Lecture Notes: Nanobody Mutations against a PqqD Family Chaperone

The target is the PqqD family peptide modification chaperone from Metabacillus.

Target sequence, numbered sequentially from its first residue: MINKKPVLDYLINIKKAGKDTYLIRGRESWVLNDVAEEVCMLATGKNTVGEMSKLISTKFNEKENVVQDDIKDLLLYFERENIIKF

Starting nanobody, numbered the same way: QVQLVESGGGLVQTGGSLRLSCAASGRTRSIFGVGWFRQAPGKEREFVSSIRLESGRTFYANSVKGRFTISRDNAKNTVYLQMNSLKAEDTAVYYCAAPVLGPGVPETAEEYNYWGQGTQVTVSS

Structure prediction before any mutation:
């Protein structure tokens, strides 16, 4: 996974409401925190999972290896739900 | 909309065991993890354990580690909490909950947006 370059599904619309971010695809919606929003913003096909983990760990002042494991969990869910493709 | 329903609570003696279930219904594909919280009378709701449904990674509060085991049956949309070696301090209402999506293990109740009604666990001496 670490060398793959995830891409957010084209049909996903991202909307902010207050402190929360929503992913919307048709009648489906998901509520995200600010870190998950950043994962989606970086899912452009240009960043590996490793590069994404570095960028997020720096932005949120967290340990990179912890961030990487946590991002992998989220990306497994996103792939299962077709929110991203690798 | 996701609905979560706990079951399996009851009265048990110190040293005994109970198995709690958290059954999810409705839009179950919208949840990526399940956490268990508990609330004793006069205390704040505290984190107990959680599981990530896709990866199977599990997390435990230090107070229950080694005694409680969280597991999942994705085909049944159910998460279980096996509670062994129960102590009087484990007496509480137990809630299952699903968090907003994000990396990391949320341990505060404010990071969870779907909640069950709770099930009472009472551990007597």
């Amino acid at each position: 996974m670490i060398n793959k370059k995830p891409v957010l599904d084209y049909l996903i619309n991202i909307k902010k409401a207050g402190k929360d971010t929503y992913l919307i695809r048709g009648r489906e919606s998901w509520v995200l925190n600010d870190v998950a929003e950043e994962v989606c913003m970086l899912a452009t096909g240009k960043n590996t999972v490793g590069e994404m983990s570095k960028l997020i760990s720096t932005k949120f002042n967290e340990k990179e290896n912890v961030v990487q494991d946590d991002i992998k969990d989220l990306l497994l869910y996103f792939e299962r739900e077709n929110i991203i493709k690798f | 909309q996701v609905q979560l329903v706990e079951s399996g609570g009851g009265l048990v003696q110190t040293g005994g065991s109970l198995r709690l279930s958290c059954a999810a219904s409705g839009r179950t594909r919208s949840i990526f993890g399940v956490g268990w919280f508990r609330q004793a009378p006069g205390k704040e709701r505290e984190f107990v354990s959680s599981i990530r449904l896709e990866s199977g990674r599990t997390f435990y509060a230090n107070s229950v580690k080694g005694r409680f085991t969280i597991s999942r049956d994705n085909a049944k949309n159910t998460v279980y909490l096996q509670m062994n070696s129960l102590k009087a301090e484990d007496t509480a209402v137990y809630y299952c909950a699903a968090p907003v999506l994000g990396p990391g293990v949320p341990e505060t109740a404010e990071e969870y947006n779907y909640w069950g009604q709770g099930t009472q666990v009472t551990v007597s001496s």

Every structure and outcome below is computed by a prediction model; none has been tested at the bench.

1. Step 1 begins from the starting design, which is the first running best, and combines three mutations: F32I in CDR1, with G102A and G104V in CDR3. F32 lies against the target's Y77, G102 lightly meets the target's N33, A36 and L74, and the backbone of G104 hydrogen-bonds to the target's D70. Together the mutations are predicted to weaken binding greatly, so the starting design stays. The model finds no reliable placement for the new residues. Extra bulk at the two glycines may crowd the interface, but the shares of the three cannot be separated.

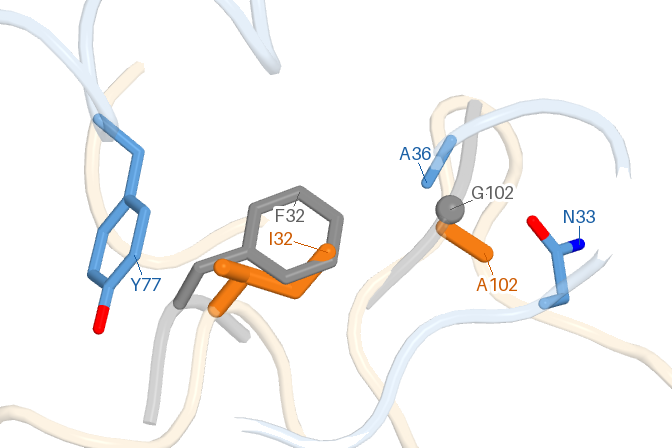
Close-up of G102A and F32I with target residues N33, A36 and Y77; the old side chains are gray, the new ones orange and the target's residues blue. Each close-up shows one of several predicted models, with close polar atoms joined by dashes; the discussion ignores those that don't recur across predictions.

2. Step 2 makes one mutation to the starting design, R57S in CDR2. The R57 side chain forms salt bridges with the target's D70 and D73, rests against D73, and hydrogen-bonds to the backbone of the target's D69. Predicted affinity decreases, plainly though not drastically, and the running best is unchanged. No dependable pose comes with S57. Serine is short and uncharged, so it cannot form those salt bridges, which probably accounts for the loss.

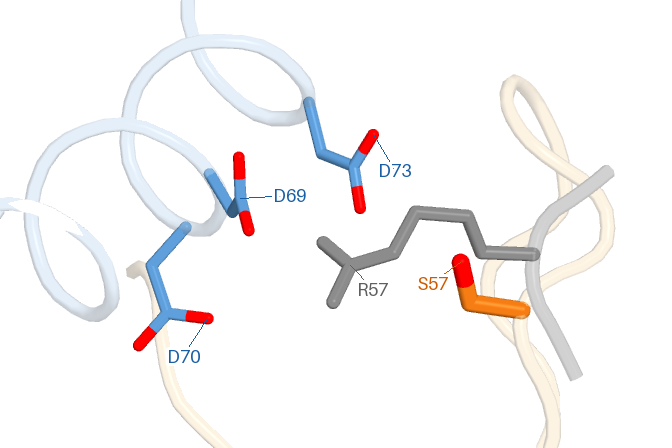
Close-up of R57S with target residues D69, D70 and D73.

3. Step 3 places three mutations in CDR2 of the starting design: E54Y, S55V and R57K. E54 pairs its charge with the target's R80 and lies along L76, Y77 and R80; S55 hydrogen-bonds to the target's D73; R57 makes the acidic contacts described in step 2. Computed binding goes down by a large margin, and the starting design is kept. The variant's pose is uncertain. Valine's side chain cannot hydrogen-bond to D73 as serine can, a possible factor, but K57 keeps its positive charge and the set cannot be untangled.

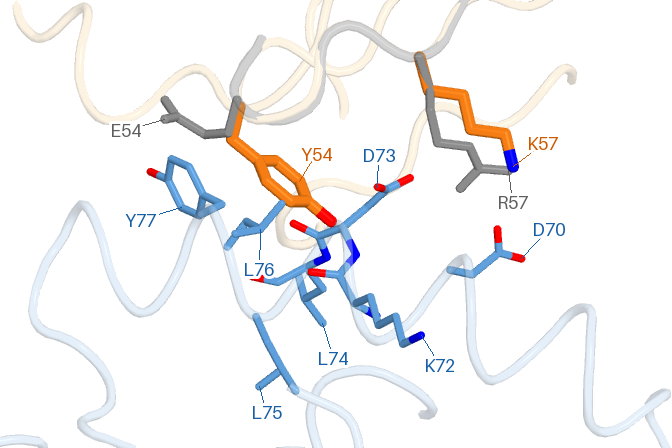
Close-up of E54Y and R57K, the variant laid onto the earlier design's pose, with target residues D70, K72, D73, L74, L75, L76 and Y77.

4. Step 4 also starts from the starting design and joins R52H and R57N in CDR2 to G104Y in CDR3. R52 forms a salt bridge with the target's D73, R57 reaches the target's D69, D70 and D73, and the backbone of G104 hydrogen-bonds to the target's D70. The combination is predicted to weaken binding severely; it is not carried forward. Once more the model gives no trustworthy contacts. A likely contributor is the loss of positive charge facing the target's aspartates, although the tyrosine at 104 may matter too.

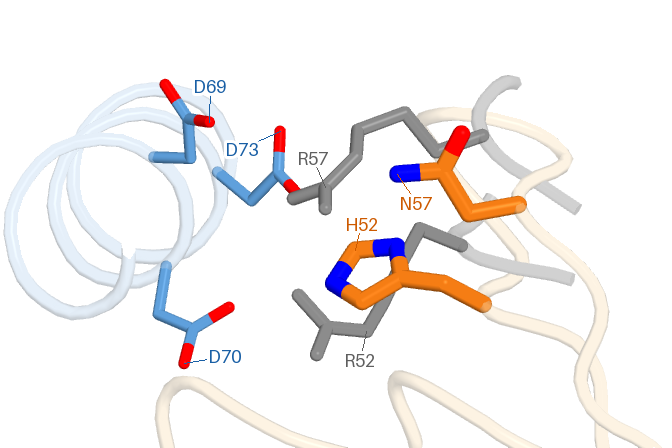
Close-up of R57N and R52H with target residues D69, D70 and D73.

5. Step 5 applies E54H in CDR2 and L101W and G102S in CDR3 to the starting design. E54 is the salt-bridge partner of the target's R80. L101 nestles among the target's W30, L32, L74 and Y77, and its backbone hydrogen-bonds with the backbones of V31 and N33. G102 makes only slight contact. Predicted affinity decreases sharply, leaving the starting design in place. The new contacts cannot be read with confidence. Tryptophan is much larger than leucine and may not fit the same space, but the other two mutations remain possible causes.

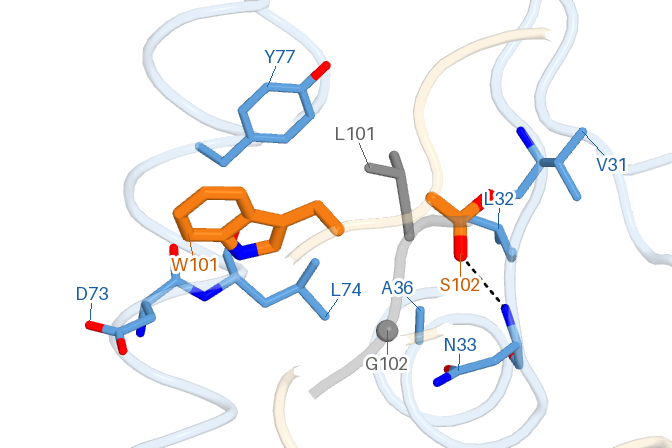
Close-up of L101W and G102S with target residues V31, L32, N33, A36, D73, L74 and Y77.

6. Step 6 changes the starting design at R27S and R29P in CDR1 and S55R in CDR2. R27 touches the target's E28 and hydrogen-bonds to the backbone of S29. R29 has a salt bridge with the target's E81 and a backbone hydrogen bond to Y77. S55 hydrogen-bonds to the target's D73. The set is predicted to strengthen binding greatly and becomes the running best. S27 has no lasting target contact and P29 rests on the target's W30, while R55 forms salt bridges with the target's D69 and D73, bonds to D69's backbone, and lies along K72 and L76. Opposite charges probably help at 55, despite the like charge of K72 nearby, but the mutations were not tested separately.

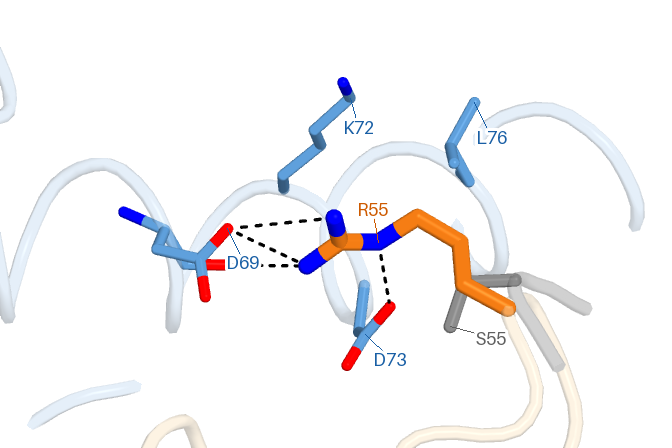
Close-up of S55R with target residues D69, K72, D73 and L76.

7. Step 7 builds on that design with I31L in CDR1, E54M in CDR2 and V105P in CDR3. I31 makes only passing contact with the target's Y77 and R80; E54 lies against L76 and Y77 and has a salt bridge with R80; V105 has no steady contact. Computed binding goes up, a plain gain, and this design becomes the running best. M54 gives up the salt bridge but covers the target's D73, L76, Y77 and R80. L31 touches what I31 did, and P105 still has no steady contact. Methionine's nonpolar chain may suit L76 and Y77, though credit belongs only to the set. The backbone hydrogen bond from G104 to D70 disappears in this model.

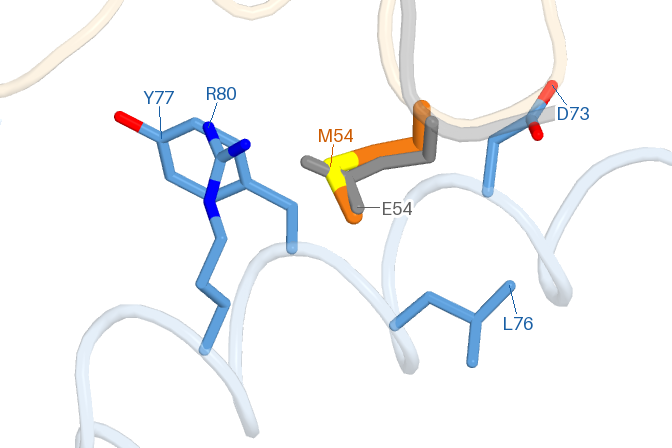
Close-up of E54M with target residues D73, L76, Y77 and R80.

8. Step 8 tests P103E alone, in CDR3 of the running best. P103 sits against the target's V35, D70 and I71, and its backbone hydrogen-bonds to the target's N33. The mutation is predicted to weaken binding by a wide margin, so the design from step 7 remains. E103 has no confidently modelled position. Glutamate would bring negative charge towards the target's D70, and repulsion is a reasonable explanation.

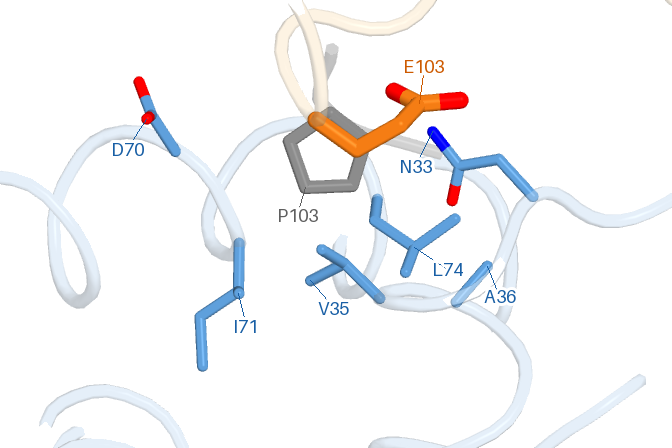
Close-up of P103E, the variant laid onto the earlier design's pose, with target residues N33, V35, A36, D70, I71 and L74.

9. Step 9 is the single mutation L101F in CDR3 of the running best. L101 lies among the target's W30, L32, Y77 and F78, with hydrogen bonds between its backbone and those of V31 and N33. Predicted affinity decreases heavily, and the step 7 design stands. F101 keeps both backbone bonds and still meets W30 and Y77, but loses L32 and F78 and now touches V31. The bulkier aromatic ring perhaps fits this nonpolar site less well than leucine.

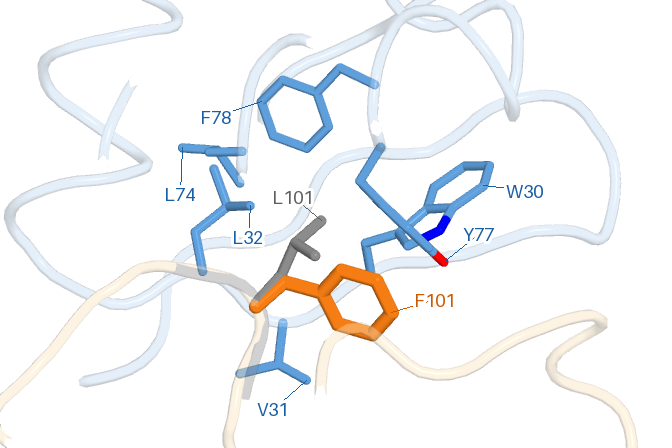
Close-up of L101F with target residues W30, V31, L32, L74, Y77 and F78.

10. Step 10 gives the running best R52F and R57Y in CDR2 together with P103E in CDR3. R52 only skims the target's D73, R57 has salt bridges with the target's D69 and D73, and P103 has the contacts given in step 8. Computed binding goes down greatly; the running best is unchanged. The model does not settle on a pose. P103E alone already carries a large predicted loss, and replacing R57 with an uncharged residue may add to it, but the share of each CDR2 mutation is unknown.

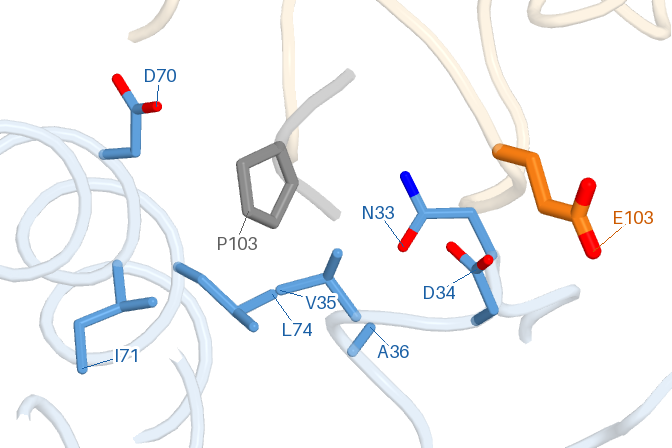
Close-up of P103E, the variant laid onto the earlier design's pose, with target residues N33, D34, V35, A36, D70, I71 and L74.

11. Step 11 makes the single mutation P99K at the start of CDR3 in the step 7 design. P99 has no steady contact with the target. The mutation is predicted to strengthen binding greatly, and the design becomes the running best. K99 itself only brushes the target's N33. Elsewhere, the binder's F32 now meets the target's D70 and R52 gains a salt bridge with D70, while P29 loses W30. The lysine's own contact is too slight to explain so large a gain; the changes around it may contribute.

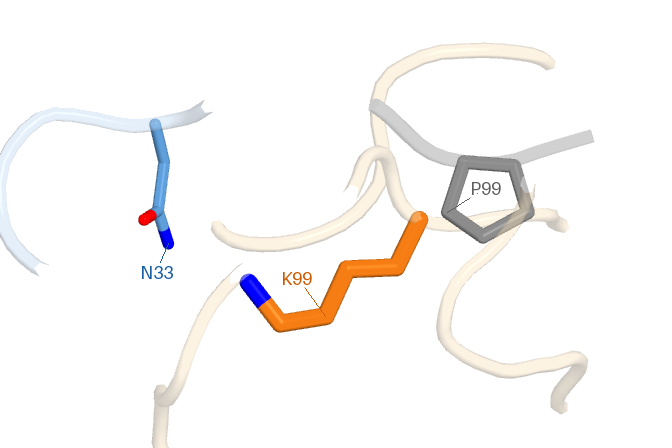
Close-up of P99K with target residue N33.

12. Step 12 takes the new running best and adds F32L in CDR1 with L101R and P105Q in CDR3. F32 rests against the target's D70, D73 and L74. L101 occupies its nonpolar site beside the target's W30, L32, L74 and Y77, and P105 comes just within reach of E62. Together they are predicted to weaken binding severely, so the step 11 design is retained. No contact of the new residues is modelled confidently. A charged arginine is a poor match for the nonpolar surroundings of L101, a likely but unisolated cause.

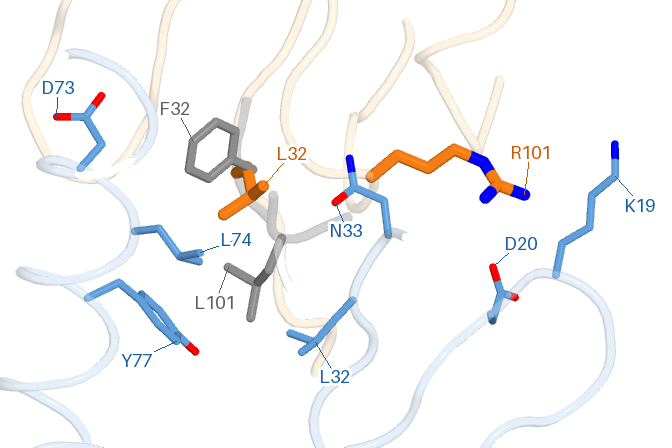
Close-up of L101R and F32L, the variant laid onto the earlier design's pose, with target residues K19, D20, L32, N33, D73, L74 and Y77.

13. Step 13 changes only R52Q, in CDR2 of the running best. R52 forms a salt bridge with the target's D70. Predicted affinity decreases, a plain loss, and the step 11 design stays. Q52 instead hydrogen-bonds to the target's D73 and lies against it. Glutamine is polar but uncharged, so the exchange of a salt bridge for a hydrogen bond is a plausible reason. Nearby, the binder's R55 also loses its bond to the backbone of D69.

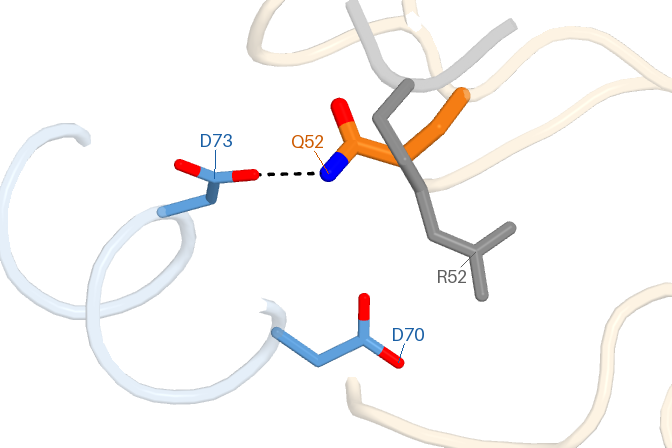
Close-up of R52Q with target residues D70 and D73.

14. Step 14 is R55G alone, again in CDR2. In the running best, R55 has a salt bridge with the target's D73, lies along D73 and L76, and hydrogen-bonds to the backbone of D69. Computed binding goes down, clearly but not by a large margin; R55 is kept. G55 makes only faint contact with the target's D73, and the binder's M54 loses its contact with L76. Glycine has no side chain to replace arginine's charge or reach, which probably explains the drop.

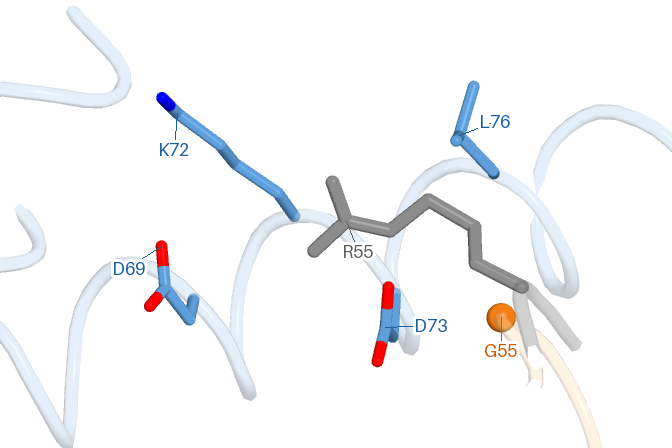
Close-up of R55G with target residues D69, K72, D73 and L76.

15. Step 15 combines S30I in CDR1 with L101V and P103A in CDR3 of the running best. S30 hydrogen-bonds to the target's Y77 and rests on it; L101 has the nonpolar neighbours listed in step 12; P103 touches the target's V35, A36 and D70 and bonds to N33 through its backbone. The trio is predicted to weaken binding greatly and is not adopted. Its pose is unreliable. Valine and alanine are smaller than the residues they replace and may fill the site less fully, but S30I could also contribute.

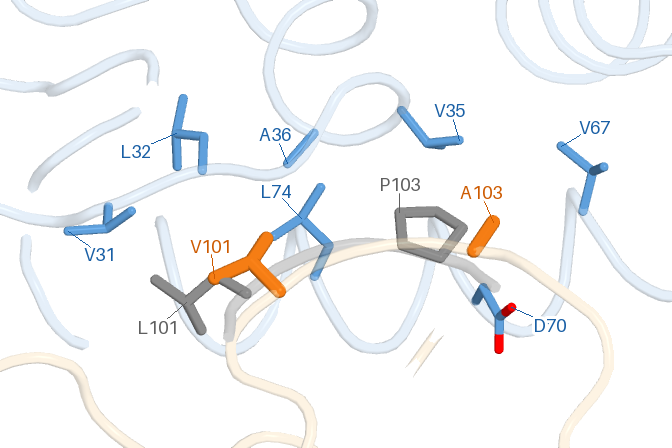
Close-up of L101V and P103A with target residues V31, L32, V35, A36, V67, D70 and L74.

16. Step 16 puts F32E in CDR1 and L101H and G104E in CDR3 of the running best. F32 lies against the target's D70, D73 and L74, L101 sits in its nonpolar site, and the backbone of G104 hydrogen-bonds to the target's D70. Predicted affinity decreases very substantially, and the running best holds. The model offers no firm view of the new contacts. Two added glutamates near the target's aspartates could cause repulsion, although L101H is a confounding change.

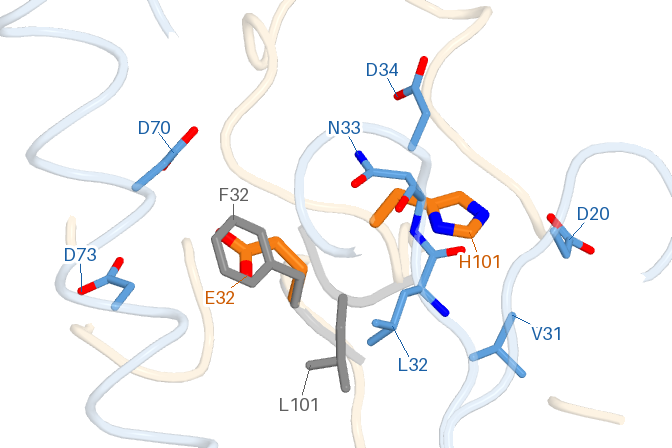
Close-up of L101H and F32E, the variant laid onto the earlier design's pose, with target residues D20, V31, L32, N33, D34, D70 and D73.

17. Step 17 introduces three lysines into the running best: R55K in CDR2, and L101K and E111K in CDR3. R55 bridges to the target's D73, L101 sits among the target's nonpolar residues, and E111 slightly meets the target's N33. Computed binding goes down by a large amount, so the step 11 design remains. The binder now adopts a different pose. K55 keeps a salt bridge with D73, K101 is left near the target's D34 with little contact, and K111 has no steady partner. Lysine's charge suits the nonpolar site of L101 poorly, a probable but unproven cause.

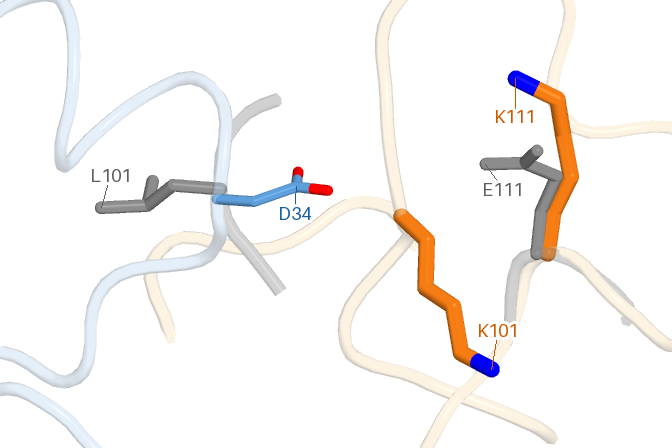
Close-up of L101K and E111K, the old binder laid onto the new pose, with target residue D34.

18. Step 18 isolates L101H in CDR3 of the running best. L101 contacts the target's W30, L32, L74 and Y77 and shares backbone hydrogen bonds with V31 and N33. The mutation is predicted to weaken binding greatly, and the running best is unchanged. H101 still meets the target's L74 and Y77 and keeps the bond with N33, but loses W30, L32 and the bond with V31. Histidine is more polar than leucine, which probably makes it a poorer match for this nonpolar site.

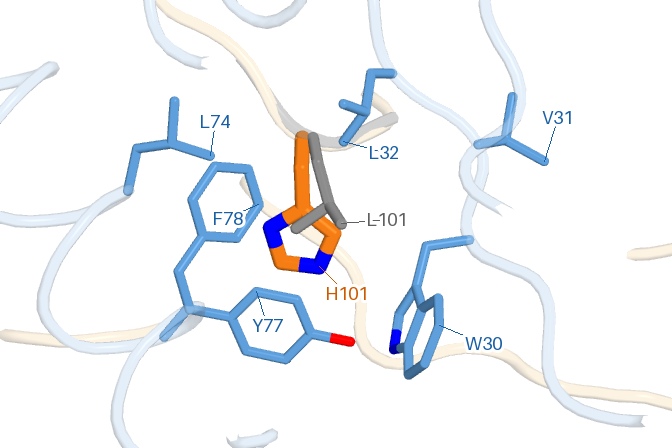
Close-up of L101H with target residues W30, V31, L32, L74, Y77 and F78.

The overall best is the design from step 11, with a large predicted gain over the start. It carries R27S, R29P, I31L, E54M, S55R, P99K and V105P.

Final design: QVQLVESGGGLVQTGGSLRLSCAASGSTPSLFGVGWFRQAPGKEREFVSSIRLMRGRTFYANSVKGRFTISRDNAKNTVYLQMNSLKAEDTAVYYCAAKVLGPGPPETAEEYNYWGQGTQVTVSS

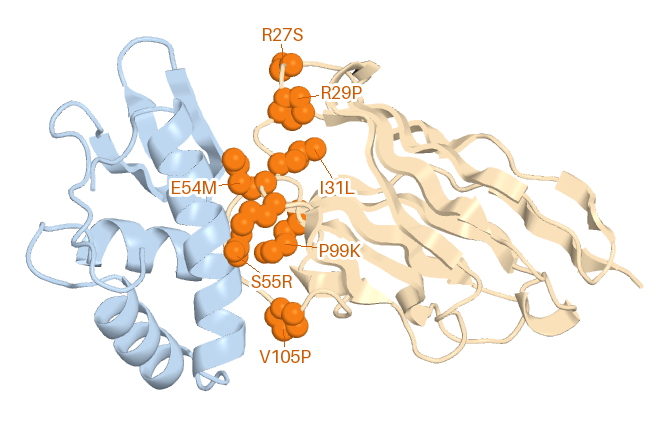
The whole final complex, with the target pale blue, the binder pale orange and the side chains that differ from the start shown as orange spheres.

What this target wants from a binder

The predictions favor a nonpolar anchor in CDR3 beside a positively charged CDR2. At 101, leucine suits the target's W30, L32, L74 and Y77. Phenylalanine and histidine each cause a large predicted loss alone, while tryptophan, valine, arginine and lysine appear only in losing combinations. At 103, proline is favored and glutamate is best avoided; alanine was tried only in a losing set.

In CDR2, the arginines at 52, 55 and 57 face the target's D69, D70 and D73. Replacing any one with the small or uncharged residue tested alone, R52Q, R55G or R57S, gives a plain predicted loss. Whether lysine could serve at 55 or 57 is unresolved, because it was tried there only alongside other mutations. At 54, methionine belongs to an improved set and lies well against the target's L76 and Y77, but its own effect is not isolated.

Lysine at 99 has the clearest support of any gain, since it was made alone, yet its slight contact leaves the reason open. Phenylalanine at 32 and glycine at 104 are sensible to keep, with less certainty: every replacement came in a losing group, and the hydrogen bond from G104 was absent from one improved model. Above all, the predictions advise against putting charge into the nonpolar site around 101, adding negative charge near the target's aspartates, or removing the arginines that face them.